Student: What are we starting with?

Tutor: The target is an Actinomycetes protein containing a response regulator receiver domain: MTLRILLADDQELVRTGLRTLCEREGDSTVIAEAADGHQAVALARAHRPEVVLMDLRLPGMDGITATRRILAEARDAIAPADS

The binder is a nanobody, numbered sequentially along its chain: QVQLQESGGGLVQAGGSLRLSCAASERLSRNSVEGWFRQGPGKEREFAAAIFRRVRIIYYADSVKGRFTISRDNDKNTVYLQMNSLKPDDTAVYYCAAGIDDEGDEPYDEEKYDYWGQGTQVTVSS

Computed backbone of the complex, before any changes:
Amino acid sequence: MTLRILLADDQELVRTGLRTLCEREGDSTVIAEAADGHQAVALARAHRPEVVLMDLRLPGMDGITATRRILAEARDAIAPADS
Amino acid sequence: QVQLQESGGGLVQAGGSLRLSCAASERLSRNSVEGWFRQGPGKEREFAAAIFRRVRIIYYADSVKGRFTISRDNDKNTVYLQMNSLKPDDTAVYYCAAGIDDEGDEPYDEEKYDYWGQGTQVTVSS
């Protein structure tokens, strides 16, 4: 199964480089890219990626705040612990 | 309690690669954050990379982004740091660290990590 990755970084050139590295091996694919923290939260909700590469500094909502929201939404969506 | 053991350090030429491993003595909580920090000669210890276990959110310091990759093998209870395109400035003692974080606190803050390895030396020669 190919890992589905969300890239969250405001610099297009950085995202292009990271996409290339992620997809080189064929075991990962970048399914969405966010240029700010609000987009990162929205795209994580919509796409439910397995991995989020989160930049610390994003315009608008920073990466730490975006992470907190993503973790909170994932906690609310998780079934009772059964693992 | 939990003990962390780094391995994989060594001497490498600039442009080369190394893979660091950090094995935990016990299974960590699903709410754990695991990170790599490094301390170069005469410098303060600095953040390199972190991964949150429950939702795989990954952070990199700008100085290593695109060159280093953090990953985790849950079956082996081991975190890896793949270091490519190494530069002399990457010379440092590399420490792995682990802590409990269900809130998404700052991954670069050393005080968020409860357990630390002893460190492994990475030396990058020109």

Student: Where does it sit?

Tutor: Against the target's strand from Val51 to Met54, the following loop, and a helix bearing Ile64, Thr67, Arg68, Ile70, Leu71 and Arg75. The binder's CDR2 pairs with the strand and leans on the helix, CDR3 reaches Leu56 and Arg68, and framework Lys65 forms salt bridges with target Asp9 and Asp55. All structures and binding changes here are computed, and none is confirmed by measurement. Each design is compared with the template, the best one so far.

Student: I can only afford substitutions that improve binding. Does D102E qualify?

Tutor: It doesn't; predicted binding is flat, so the template stays. In CDR3, Asp102 only grazes target Arg75. Glutamate makes a backbone hydrogen bond with that arginine, to no evident benefit.

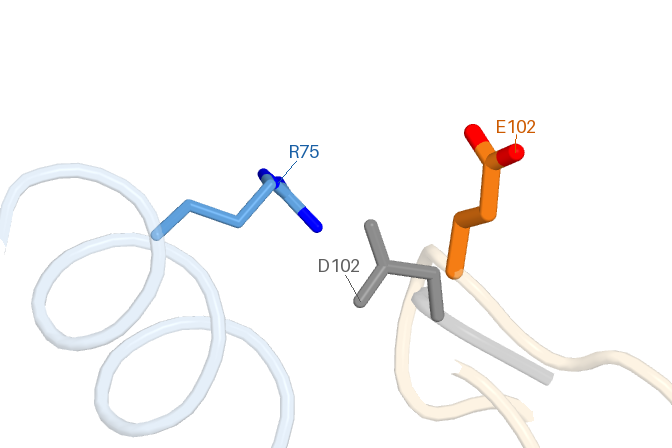
D102E beside target Arg75, with the old side chain gray, the new one orange and target residues blue. These views use one predicted model apiece and draw its polar contacts as dashes; the text follows the consensus of the predictions, so the two can differ.

Student: Is I57V expected to enhance or reduce affinity?

Tutor: It's expected to reduce it sharply. Ile57 in CDR2 nestles among target Val52, Thr67, Ile70 and Leu71. Valine is just one carbon smaller, yet no reliable binding arrangement emerges, suggesting that this largely hydrophobic pocket needs filling closely.

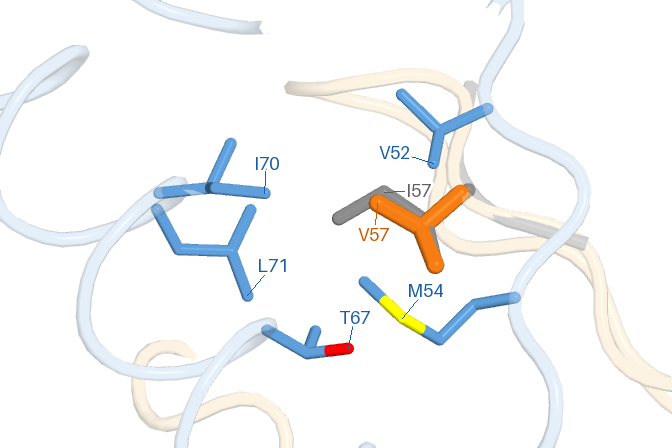
I57V with target Val52, Met54, Thr67, Ile70 and Leu71.

Student: Assume I58Y is introduced. Is binding predicted to drop?

Tutor: Yes, steeply. The binder's Ile58 makes backbone hydrogen bonds with target Val52 and Met54 and rests against Leu53. With tyrosine, the placement becomes uncertain. Isoleucine favors strand geometry, and a bulky ring may disturb the pairing.

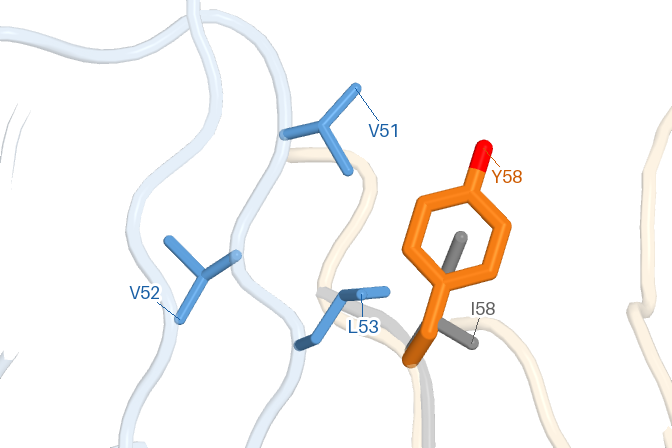
I58Y with target Val51, Val52 and Leu53.

Student: How would you describe the impact of D105E+Y108I?

Tutor: Positive, by prediction, and this becomes the template. In CDR3, Asp105's salt bridge with target Arg68 gives way to a glutamate that only brushes Ile64 and Arg68. Ile108 keeps the tyrosine's contact with target Leu56, and the binder's Ile57 now reaches Met54. Nonpolar packing may improve, but neither substitution can be credited alone.

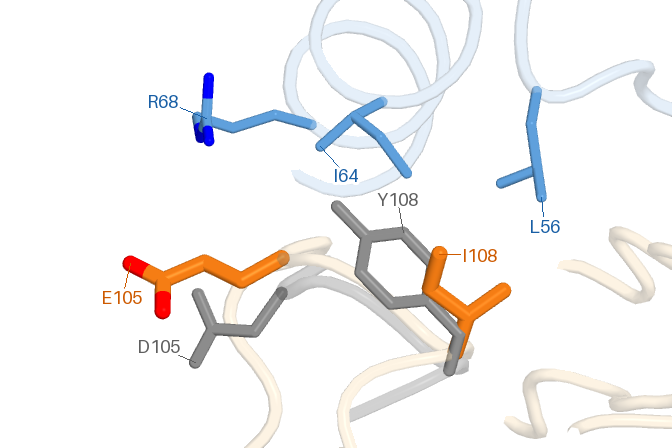
D105E+Y108I with target Leu56, Ile64 and Arg68.

Student: Does R56K+I57D earn a place in my budget?

Tutor: It doesn't; predicted binding falls a long way, leaving no trustworthy pose. The binder's Arg56 lies against target Val51 and pairs its backbone with Val52, which lysine could plausibly do too. I suspect Asp57 more, since burying a charge in a hydrophobic pocket is costly, though the pair can't prove that.

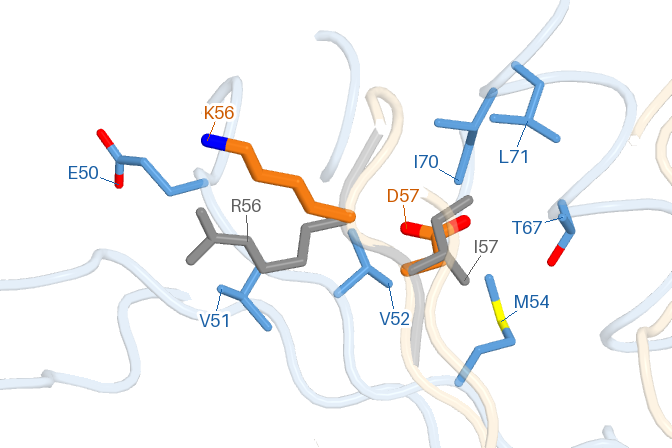
R56K+I57D laid onto the earlier pose, with target Val51, Val52, Met54, Ile70 and Leu71.

Student: On the current template, should I57V enhance or reduce affinity?

Tutor: Again, a large reduction is expected. The binder's Ile57 now touches target Met54 as well as the rest of its pocket, and valine still yields no dependable complex. The CDR3 substitutions evidently don't compensate for the shorter side chain.

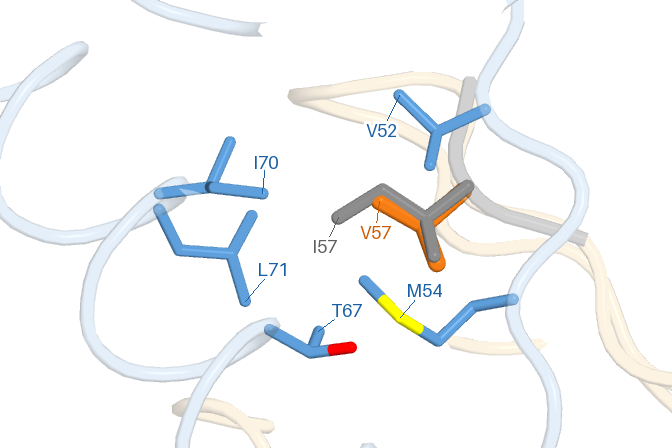
I57V with target Val52, Met54, Thr67, Ile70 and Leu71.

Student: Suppose we make V55W+I57S. Is binding predicted to drop?

Tutor: Yes, severely, with no convincing placement. In CDR2, Val55 sits against target Ile70 and Leu71, where tryptophan may be too large. Small, polar serine would leave Ile57's pocket underfilled. Since even valine falls short at 57, serine could explain the whole loss.

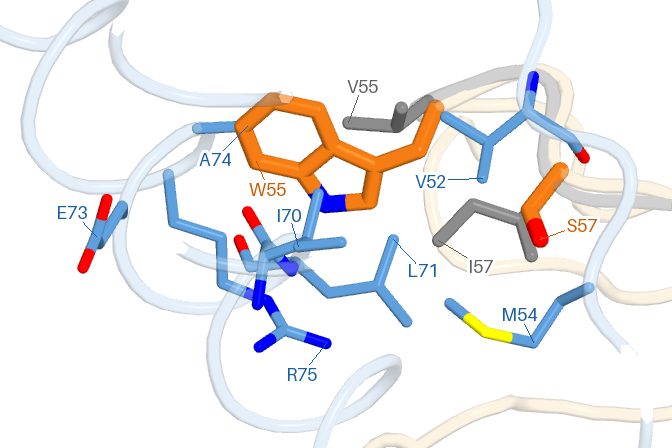
V55W+I57S laid onto the earlier pose, with target Val52, Met54, Ile70, Leu71 and Ala74.

Student: What impact would R54E have?

Tutor: Negative in the predictions, so the template stands. The binder's Arg54 lies along target Ala74 and Arg75, despite the neighboring positive charge. Glutamate looks complementary, but it loses that packing and merely skims Leu71 and Ile78. The fit of arginine's long side chain may outweigh the repulsion.

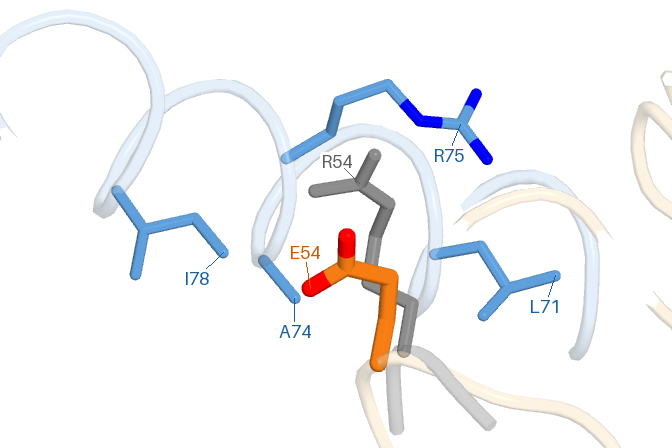
R54E with target Leu71, Ala74, Arg75 and Ile78.

Student: Does R56L+G104D qualify as an improvement?

Tutor: It doesn't; predicted binding plunges and the pose is unresolved. Leucine replaces the binder's Arg56 beside target Val51. Gly104 in CDR3 lies lightly against target Ile64, Thr67, Arg68 and Leu71, so aspartate might crowd the helix or restrict the loop. Either substitution could be responsible.

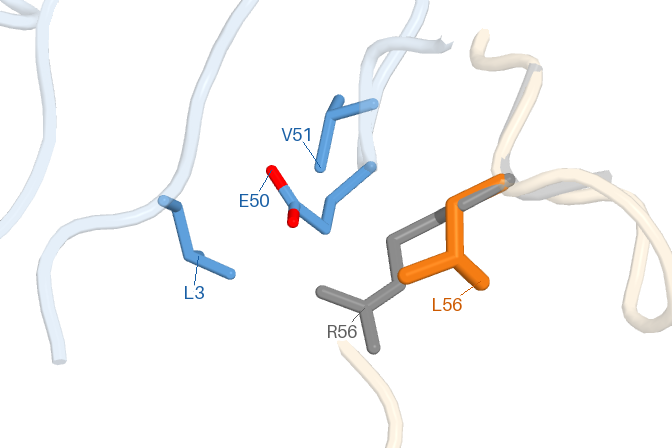
R56L with target Leu3, Glu50 and Val51.

Student: Is R56V+D109E expected to be enhancing or reducing?

Tutor: Expected to be neither, so it isn't kept. The binder's Val56 preserves the contact with target Val51 and the backbone bond to Val52, suggesting that arginine's charge is dispensable. Position 109 in CDR3 makes no lasting contact with either acid. The binder's Arg54 also reaches Leu71, without an overall gain.

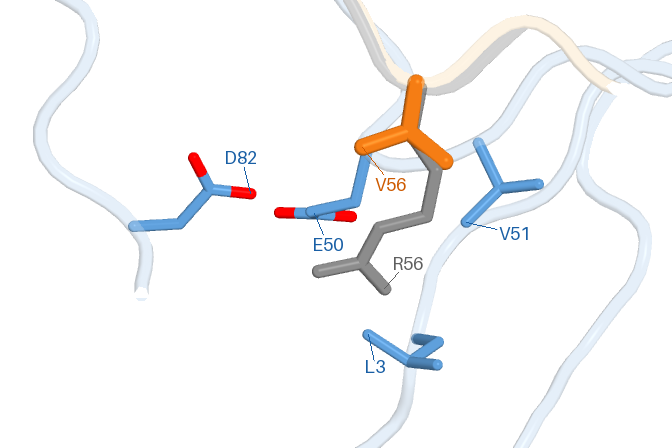
R56V with target Leu3, Glu50, Val51 and Asp82.

Student: If G104W goes in, is binding predicted to drop?

Tutor: Yes, it is. Tryptophan trades glycine's light contacts along the helix for packing against target Leu71, while the binder's Arg54 loses Ala74. Accommodating the ring may shift the neighboring loops.

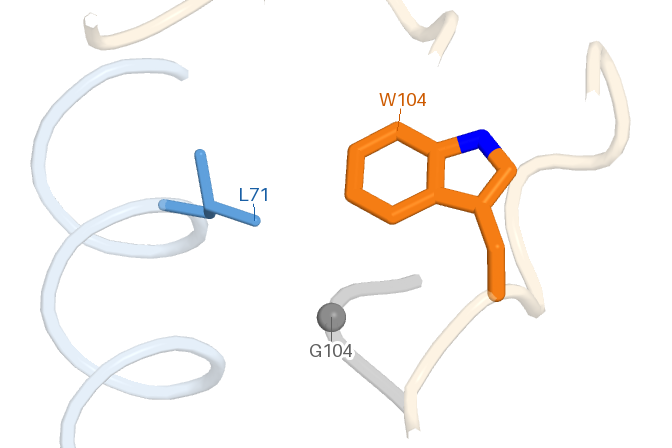
G104W beside target Leu71, with the old binder laid onto the new pose.

Student: How would you describe the impact of R54Y?

Tutor: Most likely negative. Tyrosine keeps arginine's contacts with target Ala74 and Arg75, adds Ile78 and removes the repulsion, but the binder's Val55 loses Ile70. As with glutamate, relieving the like charges doesn't help, perhaps because arginine seats CDR2 better.

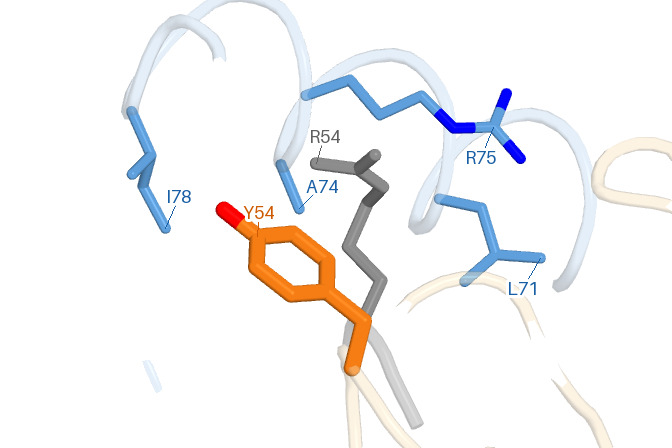
R54Y with target Leu71, Ala74, Arg75 and Ile78.

Student: Is Y59K+G104T worth my budget?

Tutor: It isn't; predicted binding is far weaker, with no settled pose. Tyr59 in CDR2 contacts target Met54, Asp55, Leu56 and Ile64, and hydrogen-bonds to Thr67 and the Gly63 backbone. Lysine brings a charge to that mostly nonpolar patch, while threonine adds bulk at the binder's Gly104. Their effects can't be separated.

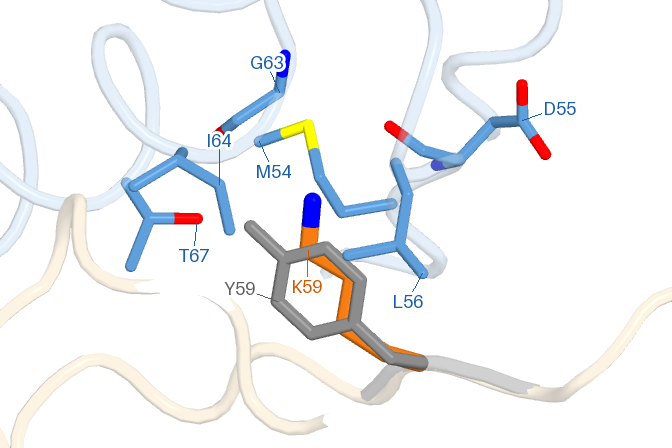
Y59K laid onto the earlier pose, with target Met54, Leu56, Gly63, Ile64 and Thr67.

Student: Would you expect F52L+Y59V to enhance or reduce affinity?

Tutor: It's expected to reduce it greatly, and the binder has no clear placement. Phe52 in CDR2 covers target Thr67 and Leu71, while Tyr59 spans Met54, Leu56 and Ile64. Shrinking both rings may remove too much packing, though I can't apportion the loss.

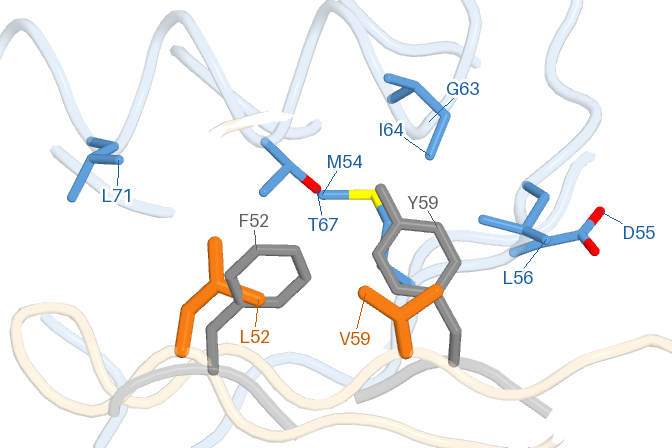
F52L+Y59V with target Met54, Leu56, Ile64, Thr67 and Leu71.

Student: Assume R56A is introduced. Is binding predicted to drop?

Tutor: No, it's predicted to rise, and this becomes the template. The binder's Ala56 retains both the contact with target Val51 and the backbone bond to Val52. Unchanged contacts don't explain the gain, but they suggest that strand pairing here needs little side chain.

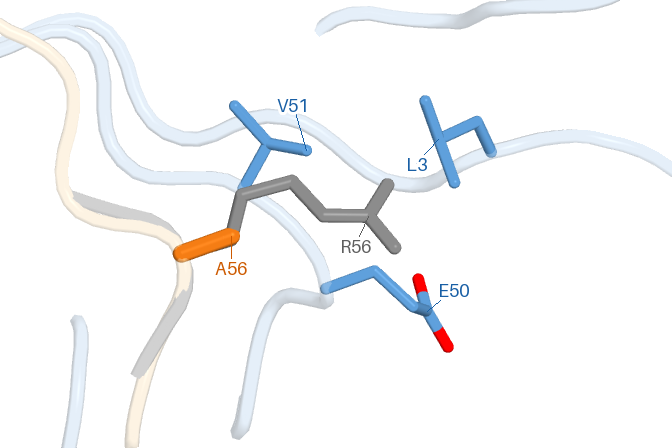
R56A with target Leu3, Glu50 and Val51.

Student: And the impact of R30V?

Tutor: Most likely negligible, so the template is unchanged. Arg30 in CDR1 only grazes target Pro80 and Ser83, and valine makes no persistent contact. The position appears peripheral.

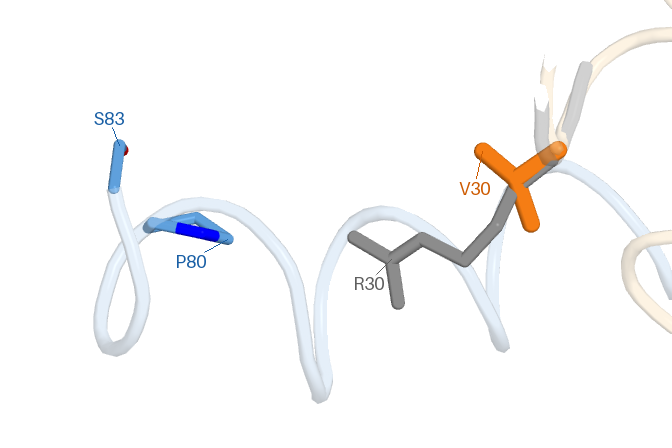
R30V with target Pro80 and Ser83.

Student: Does D102Y qualify for my budget?

Tutor: It doesn't; predicted binding goes down. In this template, the binder's Asp102 has a backbone hydrogen bond with target Arg75. Tyrosine rests against Leu71 instead, and the binder's Asn31 bonds to Arg75. Since glutamate is tolerated at 102, an acid may suit this positive neighborhood better than a ring.

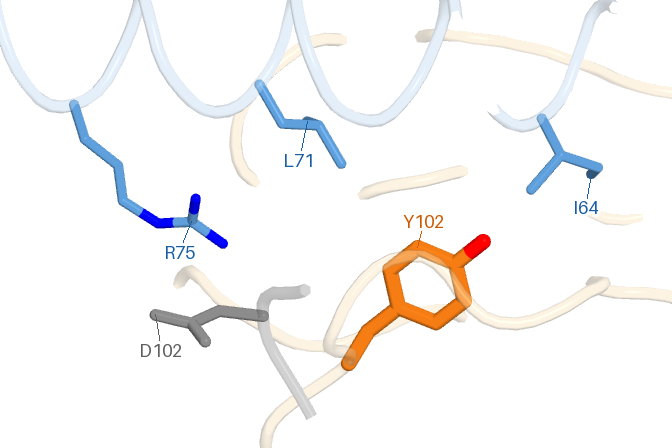
D102Y with target Ile64, Leu71 and Arg75.

Student: Is Y59L expected to enhance or reduce affinity?

Tutor: It's expected to enhance it, and it's carried forward. Leucine keeps target Met54 and Leu56 but gives up tyrosine's other contacts, including its hydrogen bonds. The binder's Ile57, Lys65 and Pro107 lose Met54, Leu18 and Ile64, respectively. However, Asp101 in CDR3 now meets Leu71 and forms a salt bridge and backbone hydrogen bond with Arg75. Leucine may let the binder settle differently against the helix.

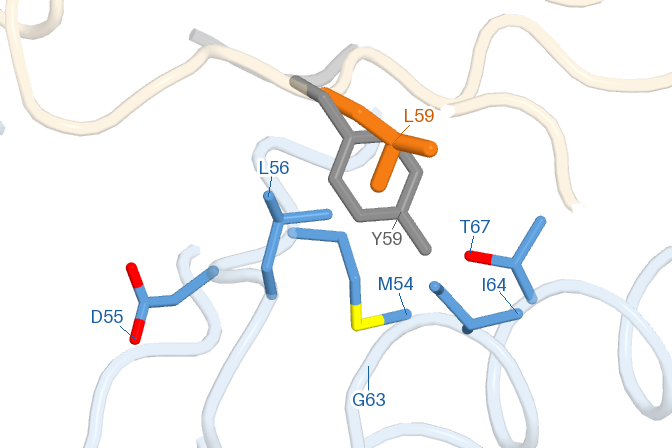
Y59L with target Met54, Asp55, Leu56, Gly63, Ile64 and Thr67.

Student: Which design is best overall?

Tutor: The one carrying R56A+Y59L+D105E+Y108I: QVQLQESGGGLVQAGGSLRLSCAASERLSRNSVEGWFRQGPGKEREFAAAIFRRVAIILYADSVKGRFTISRDNDKNTVYLQMNSLKPDDTAVYYCAAGIDDEGEEPIDEEKYDYWGQGTQVTVSS

It is predicted to bind far better than the starting nanobody, with a confidently modelled interface.

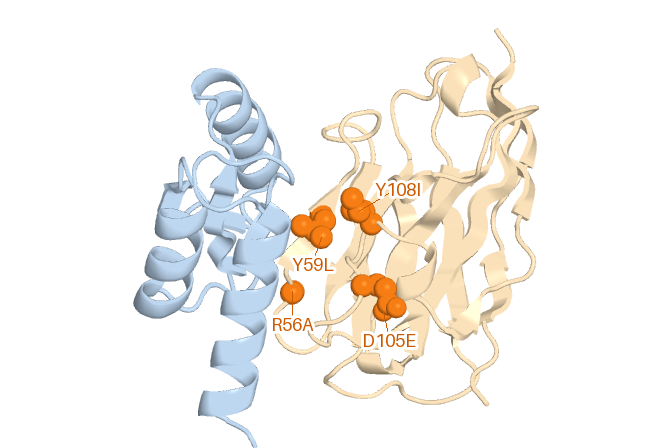
The final complex, with the target pale blue, the binder pale orange and side chains that differ from the start as orange spheres.

Student: So what does this target want from a binder?

Tutor: The predictions favor a CDR2 that pairs with the target's strand and fills the hydrophobic surface beside it. That means isoleucine at binder positions 57 and 58, a small alanine at 56, leucine at 59 against target Met54 and Leu56, and arginine at 54 along the helix. Phe52 and Val55 cover target Leu71, though neither is varied alone.

Around that core, the favored design has Ile108 on target Leu56 and Ile64, Asp101 facing Arg75, and Lys65 facing Asp9 and Asp55. The predictions argue against shortening the binder's Ile57, putting the larger aromatic rings at 54, 58, 102 or 104, and reversing the charge at 54 simply because a target arginine is nearby.